# Designing a minibinder against MipA

This site on MipA, a structural protein from an unclassified Oleiphilus, posed a problem of mixed chemistry. Prolines, phenylalanines and isoleucines lay among basic side chains, amides and exposed backbone. A binder had to cover the nonpolar surface while compensating any polar groups that it cut off from water.

The target sequence: MNKIQICVLLATLLNTASAFADLEGKKPRPQGWFWGFGAGYTESIYEGKGNEFIPIPAIGYIGESLEFYGPFGSYKFVKDGPFSARARLAVRFDGYEAEDSASLSGMDDRDRTIDGGLVFGYQPKDVARFEFSYMHDVLSKHKGSETSFQISRQFNRGPFFFVPEVSVHYLSANLIDYYYGVKESEATANRAAYSAKSGLSYRADLNFSTPILFGGFTRIDLGYVWYANEISDSPIVDETEGYNIRFAWTRFF

The starting binder, a helical design of 64 residues: MEEVDEDMLEALYAVKKYNSGYYDSIEERSRQTAMILYDPYEYMGDDDLDYEELLEVAKEVFAE

In silico complex, binder last:
């Protein structure tokens, strides 16, 4: 469940287009509502749990400061040359129910949540985009945080756009422990209690997009994650790496 | 800047060739296409990218 990646890629494209409203002579960016469809396919990290396919009808908005797409939204409150700052809210789709596999039997469920925080961007001309973010749980589920740093750059060739991205994600101990820990009361002979520490995960993503299909904008994202050792060491996790594929098609109203 | 302009024109001509029949008018096709293309070309760091100029270029391409 990596819908955060679709929103980050879309938000990154939208963030670079936000107008410098206080600059004389700079025309405002176009603003509007859009609609479309998306889907994601992701490999489950949890032992015995099947891969997930999530179809998404999409409605979103892009404007000077406000952007949202489905379960993700942001508000840009600073834009000063190549620098930006925004507030972000995003649904975190991590979690499981005990019924999702035999290996999870007897676990308490782990809930999805909403993370909220700040994102700082730096995009010098003709170099790359750099982002630093700090997100904290706002619904008291994992009660932790994720601090991220990402580098991306867009390459255009005719009607085709490519955005390679690499990122590092520092996950707090509370976050990892909530989703990947095993309480003493949940332990069995085949599933030891496990209390996780903070850790680093790494991602590489490639977004491909084009405006030449079906009267709208088509995006495909290929993602790959190297999970923190503290995640992959969990008794309920049987992967050290994972992949996801995301698709979206959108059109402005 | 000229290479970006060449890529943008190539994208517009590709839309003209491969993405027709989905729009009620040249004005709507131009608006949709310019809104889509604004972000990719703004991302390349052209702080002077002007949506209204992009829209006018799209109208010229689609009217040919």
């Amino acid at each position: 469940m990596n819908k955060i990646q679709i929103c980050v890629l879309l938000a990154t494209l939208l963030n670079t287009a936000s107008a410098f409203a206080d600059l004389e002579g700079k025309k405002p960016r176009p603003q509007g509502w859009f609609w479309g469809f998306g889907a994601g396919y992701t490999e489950s990290i949890y032992e015995g749990k099947g891969n997930e396919f999530i179809p998404i009808p999409a409605i979103g908005y892009i404007g000077e400061s406000l952007e949202f797409y489905g379960p993700f939204g942001s508000y840009k409150f600073v834009k000063d040359g190549p620098f930006s700052a925004r507030a972000r809210l995003a649904v975190r789709f991590d979690g499981y129910e005990a019924e999702d596999s035999a290996s999870l039997s007897g676990m308490d469920d782990r809930d999805r949540t909403i993370d909220g925080g700040l994102v700082f961007g730096y995009q010098p001309k003709d170099v790359a985009r750099f982002e630093f973010s700090y997100m904290h749980d706002v619904l008291s589920k994992h009660k932790g945080s994720e601090t991220s740093f990402q580098i991306s750059r867009q390459f255009n060739r005719g009607p085709f756009f490519f955005v390679p991205e690499v990122s590092v994600h520092y996950l707090s101990a509370n976050l990892i422990d909530y989703y990947y820990g095993v309480k003493e009361s949940e332990a069995t002979a085949n599933r030891a209690a496990y209390s996780a520490k903070s850790g680093l995960s790494y991602r590489a993503d490639l977004n491909f997009s084009t405006p030449i299909l079906f009267g709208g904008f088509t995006r495909i994202d290929l993602g790959y994650v190297w999970y923190a050792n503290e995640i992959s060491d969990s008794p309920i996790v049987d992967e050290t790496e994972g992949y996801n594929i995301r698709f979206a098609w959108t059109r402005f109203f | 800047m000229e290479e970006v302009d060449e890529d943008m024109l190539e994208a517009l001509y590709a839309v003209k060739k491969y993405n027709s029949g989905y729009y009620d008018s040249i004005e709507e096709r131009s608006r949709q296409t310019a809104m889509i293309l604004y972000d990719p070309y703004e991302y390349m760091g052209d702080d002077d990218l002007d949506y209204e100029e992009l829209l006018e270029v799209a109208k010229e391409v689609f009217a040919e």

All structures and binding effects described here were predicted by computation, and none was measured in an experiment.

At the start, the binder's first helix lay against target Pro159 and Pro211, and the loop after it followed the target loop from Pro211 to Gly215. The second helix reached from target Phe252 and Pro30 across to Phe161 and Gln154. Each step was made from the baseline, the best design up to that point, and compared with it. Substitutions always refer to the binder.

1. Q32N and M35I, in the second helix, were together predicted to be deleterious. Binder Asn32 kept the hydrogen bond to the backbone of target Phe252, and Ile35, like the methionine, touched target Pro30 and Phe252. Nearby, binder Ile36 lost target Gly216 and binder Leu37 lost target Pro211, although salt bridges formed elsewhere. The shorter amide or the branched isoleucine may have changed how the helix sat, and the pair was dropped.

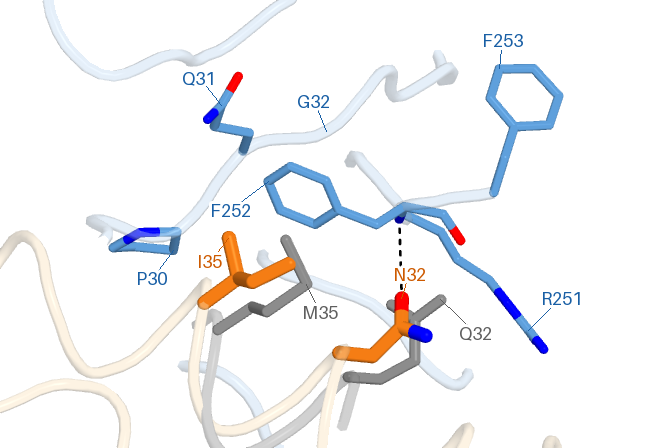
Q32N and M35I near target Pro30 and Phe252, with old side chains in gray, new ones in orange and target residues in blue. Here and below, any dashes link polar atoms that lie close in one sampled model; the text counts only contacts that most of the models share.

2. E42K in the second helix and D46N in the following loop were predicted to be neutral. Neither position held a consistent contact before or after, which may explain why the shift in charge mattered so little. The baseline stayed.

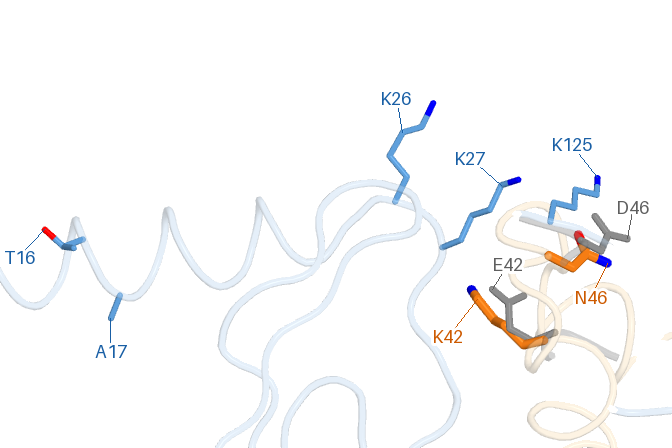
E42K and D46N with target Lys26, Lys27 and Lys125.

3. D46T alone left predicted binding about the same. Threonine, like aspartate and asparagine at this loop position, found no lasting partner on the target, and it was not kept.

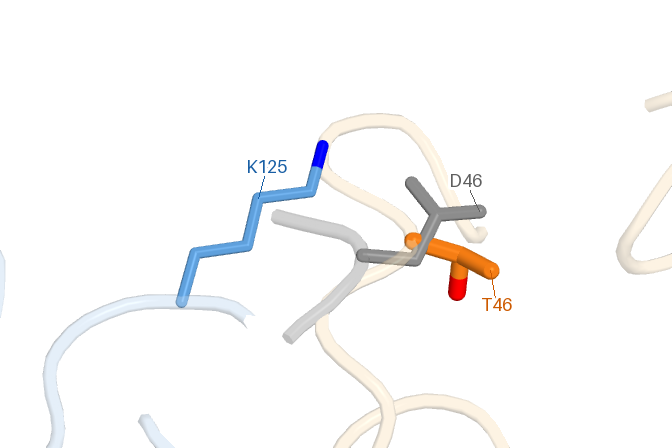
D46T with target Lys125.

4. With Y22W in the first loop and E52K in the third helix, the modelled interface deteriorated. Tryptophan reproduced the tyrosine's contacts with target Phe214 and Gly215 and its backbone hydrogen bond to Arg251, while binder position 52 remained unengaged. The contacts did not explain the decline, and both substitutions were discarded.

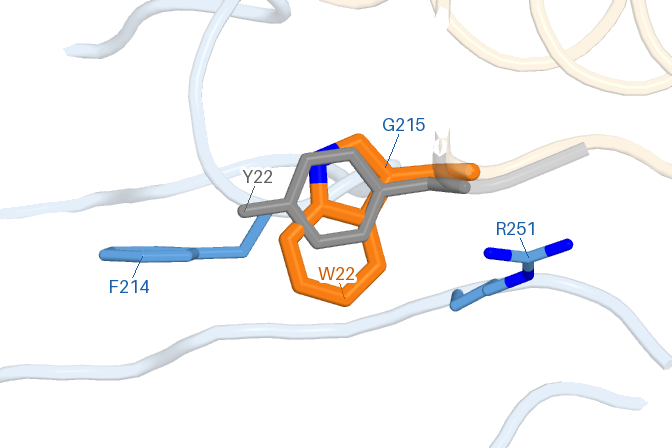
Y22W beside target Phe214, Gly215 and Arg251.

5. E3S near the amino terminus and D7E in the first helix were neutral in the prediction. Binder position 3 had no regular partner in either form. The longer Glu7 rested against target Asn156, which aspartate had only grazed, but the pair was not carried forward.

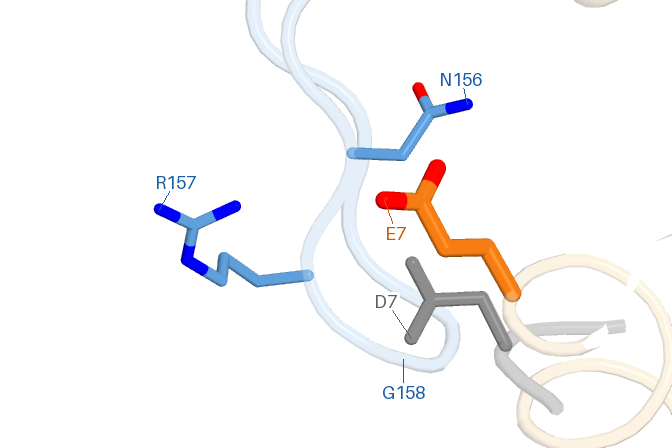
D7E beside target Asn156, Arg157 and Gly158.

6. D39F, in the second helix, was predicted to be beneficial. The aspartate had formed a salt bridge with target Arg29. Phenylalanine lay against that same arginine and also reached target Pro30, Ile62 and Phe252. Burying this largely nonpolar patch under a ring was probably worth more than an ion pair competing with water. This design became the baseline.

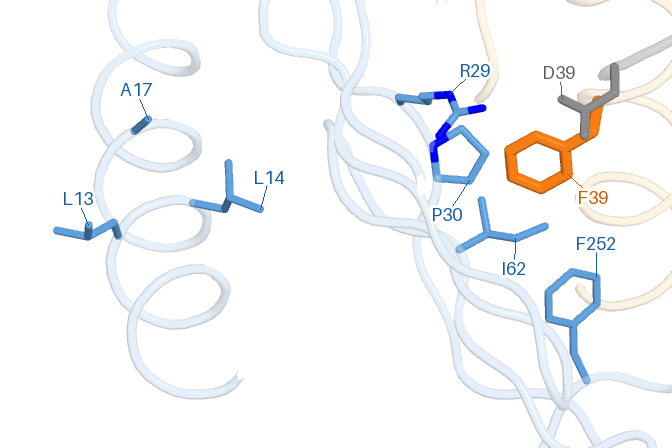
D39F among target Arg29, Pro30, Ile62 and Phe252.

7. Q32F and F39M, both in the second helix, made predicted binding much weaker. Binder Phe32 touched target Gly215, Gly216 and Phe252 but could not supply the glutamine's hydrogen bond to the Phe252 backbone. Of the target patch that the ring at position 39 had covered, methionine retained only Ile62. Either loss could have been costly, and the step did not separate them. The baseline kept Gln32 and Phe39.

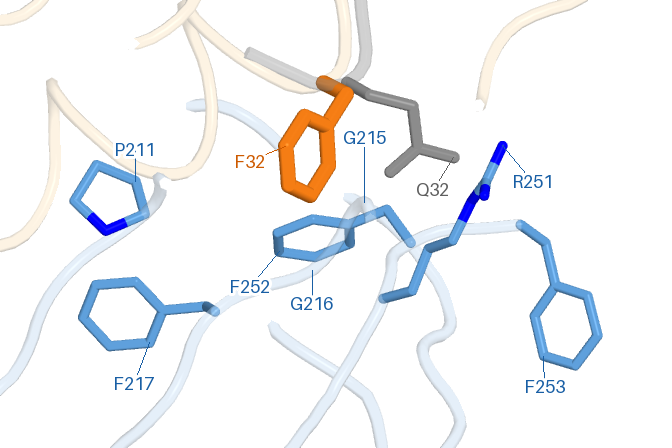
Q32F near target Gly215, Gly216 and Phe252.

8. N19Y in the first loop and L37F in the second helix were predicted to be strongly deleterious. Binder Asn19 had hydrogen-bonded to the backbone of target Pro211, Phe214 and Gly215, whereas tyrosine merely leaned on Gly215. Binder Phe37 kept target Phe161 but lost Pro211, and the whole binder shifted. A small amide plausibly fitted this loop as a bulky ring could not, although L37F may have contributed. Neither was retained.

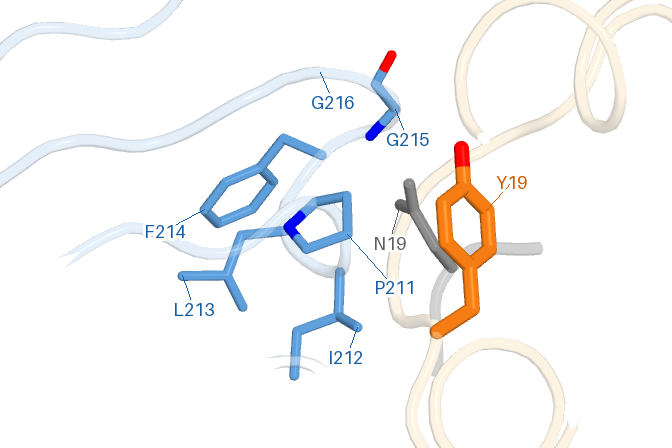
N19Y beside the target loop from Pro211 to Gly216.

9. With P40Q and M44Q, in the second helix, the modelled interface improved. Binder Gln40 preserved the proline's backbone hydrogen bond to target Gln154 and its contacts with Phe161 and Phe217, and added a side-chain hydrogen bond to Gln154. Binder Gln44 preserved the methionine's contacts with target Gln123 and Gln154, and added a hydrogen bond to Asn156. Pairing amide with amide probably helped, but contacts also changed elsewhere, with binder Asp7 now engaging target Arg157 and Gly158. The substitutions shared the credit and entered the baseline together.

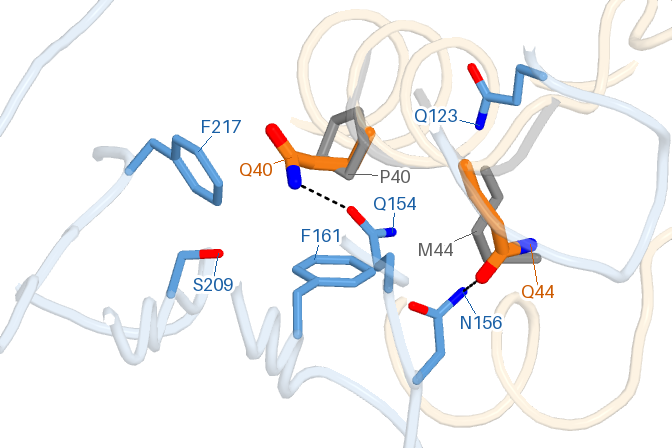
P40Q and M44Q with target Gln154, Asn156, Phe161 and Phe217.

10. Q40F weakened predicted binding. The ring still touched target Phe161 and Phe217 and now reached Ser209, but the side-chain hydrogen bond to Gln154 disappeared, as did the contacts of binder Asp7 with target Arg157 and Gly158. Despite its aromatic neighbours, this position appeared to benefit from a polar tip, and Gln40 stayed.

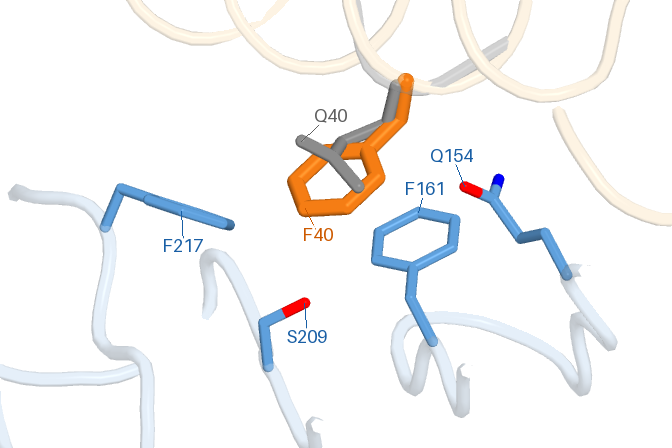
Q40F among target Gln154, Phe161, Ser209 and Phe217.

11. Y22F in the first loop and Y51M in the third helix were predicted to be neutral. Binder Phe22 maintained the contacts with target Phe214, Gly215 and Arg251, and binder Met51 still met target Pro30. Neither tyrosine hydroxyl seemed necessary, and the baseline was unchanged.

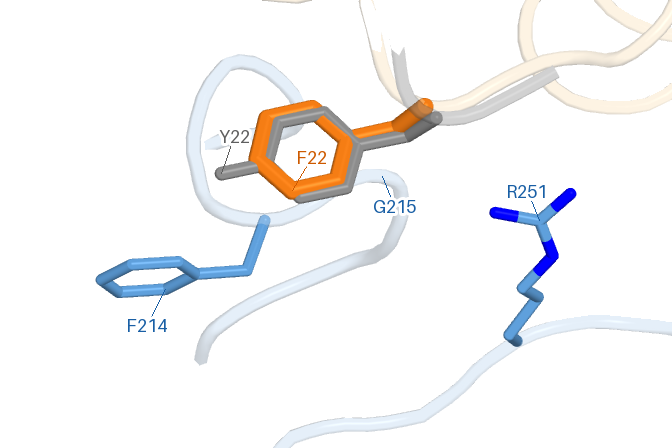
Y22F beside target Phe214, Gly215 and Arg251.

12. D50E, in the loop before the third helix, made no appreciable difference to predicted binding. Glutamate gave up the aspartate's contact with target Lys27, suggesting that this contact contributed little. Asp50 remained in the baseline.

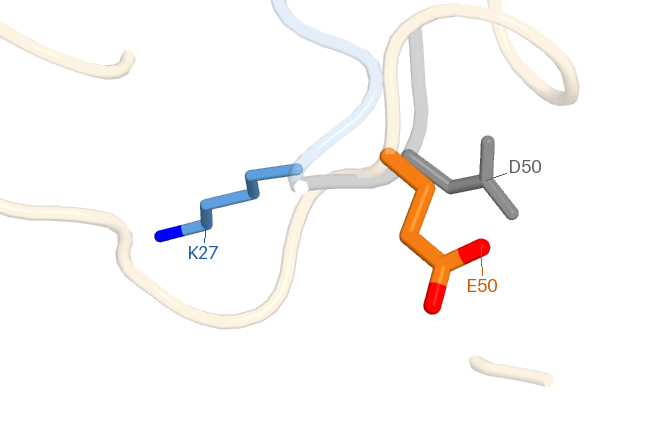
D50E with target Lys27.

13. After Y51I, the modelled interface was about as favorable as before. Isoleucine took the tyrosine's place against target Pro30, so an aromatic ring seemed dispensable there. The substitution was not adopted.

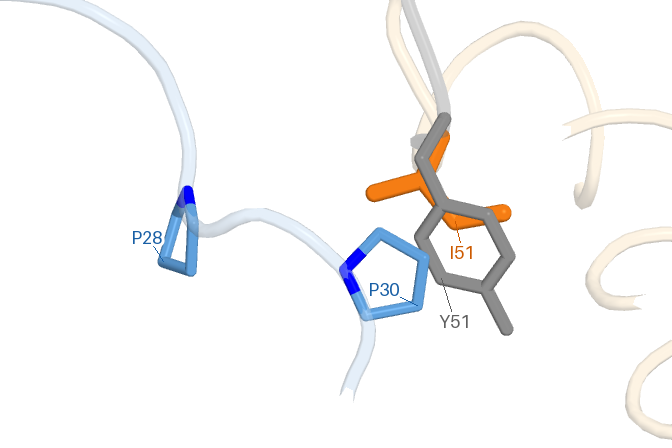
Y51I near target Pro28 and Pro30.

14. Y51F was also predicted to be neutral and was set aside. Phenylalanine met target Pro30 just as tyrosine, methionine and isoleucine had, consistent with a nonpolar contact that tolerated several shapes.

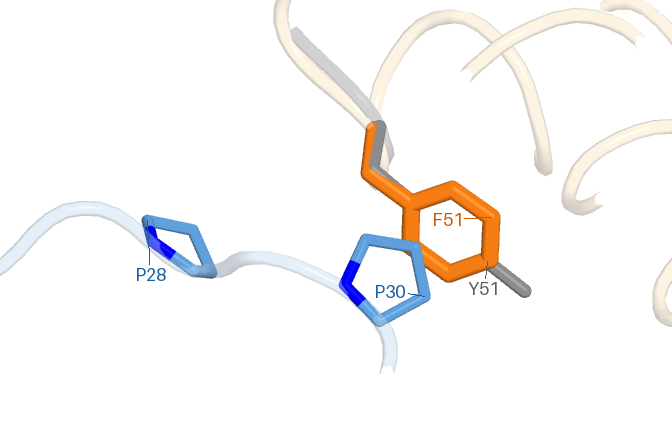
Y51F near target Pro28 and Pro30.

15. E28D and Y43W, at opposite ends of the second helix, left predicted binding essentially unchanged. Binder Asp28 formed a salt bridge with target Arg251, which glutamate had only brushed. Tryptophan kept the tyrosine's contacts with target Gln123, Arg129 and Val163 and added Gln154. The extra contacts brought no evident net gain, and the baseline stood.

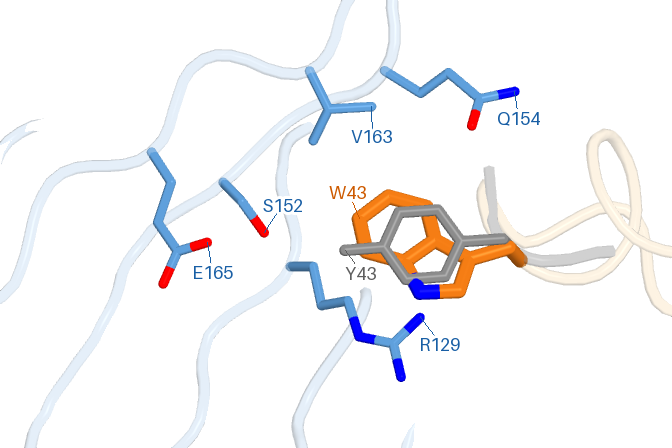
Y43W with target Arg129, Gln154 and Val163.

16. D47Y, in the loop after the second helix, had a neutral predicted effect. It exchanged a salt bridge with target Lys79 for contact along that lysine and a hydrogen bond to target Gln123. The two arrangements were apparently of similar worth, and Asp47 stayed.

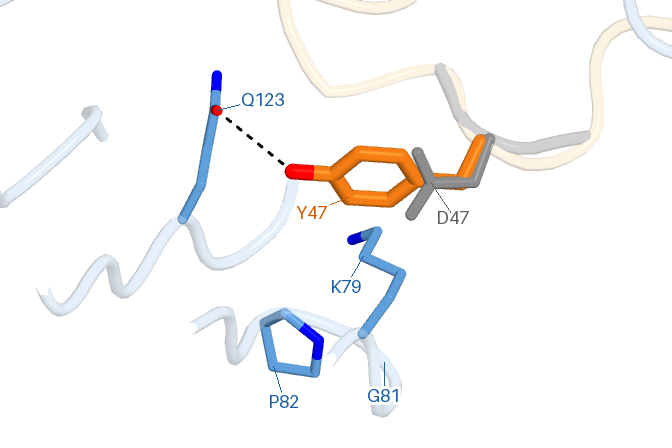
D47Y with target Lys79 and Gln123.

17. Q40S, with G45Y just beyond the second helix, was predicted to be deleterious. Serine kept the backbone hydrogen bond to target Gln154 and the contact with Phe161, but lost Phe217 and the side-chain bond to Gln154. Binder Gly45 had skimmed target Gln123, and tyrosine found no stable partner. Serine was probably too short, though replacing a flexible glycine may also have strained the loop. Both were rejected.

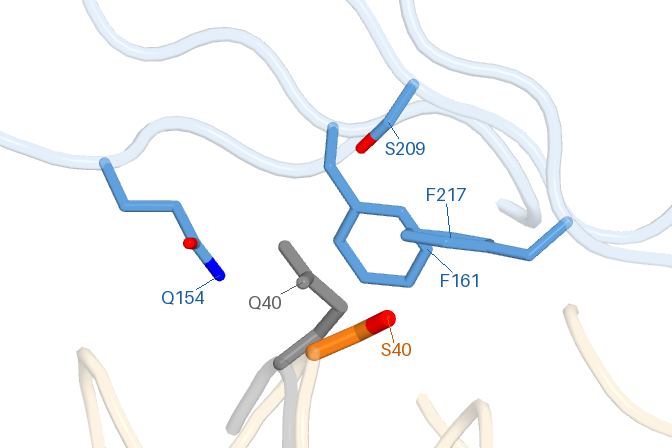
Q40S among target Gln154, Phe161 and Phe217.

The best design overall came from step 9 and carried D39F, P40Q and M44Q. Its predicted binding was much stronger than that of the starting design, and its interface was modelled with confidence.

Its sequence: MEEVDEDMLEALYAVKKYNSGYYDSIEERSRQTAMILYFQYEYQGDDDLDYEELLEVAKEVFAE

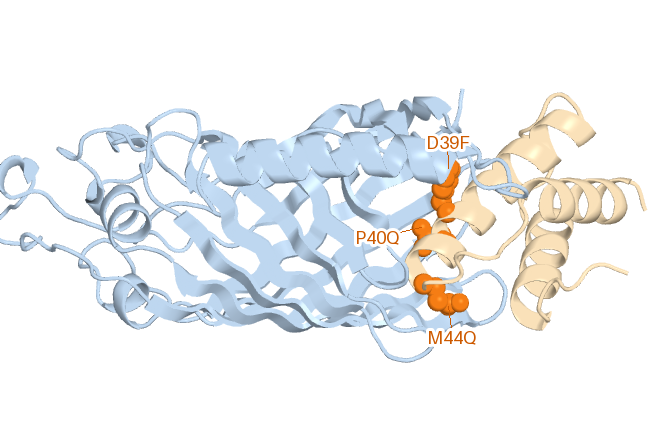
The whole final complex, with the target in pale blue, the binder in pale orange and the side chains that differ from the start as orange spheres.

The predictions favored a second helix that matched the target's chemistry patch by patch. At binder position 39, that meant phenylalanine over target Arg29, Pro30, Ile62 and Phe252. At positions 40 and 44, it meant glutamines, long enough to preserve packing while hydrogen-bonding to target Gln154 and Asn156. Binder Met35, Ile36 and Leu37 supplied further nonpolar contact, and the amides of Asn19 and Gln32 held exposed target backbone.

The predictions disfavored trading the amides at binder positions 19, 32 and 40 for aromatic rings, or shortening those at 32 and 40, although only Q40F was tested alone. Position 51 accepted varied hydrophobic side chains, and the substitutions tried at 46, 47 and 50 offered no gain. Above all, the models favored covering nonpolar surface while keeping the amide hydrogen bonds intact.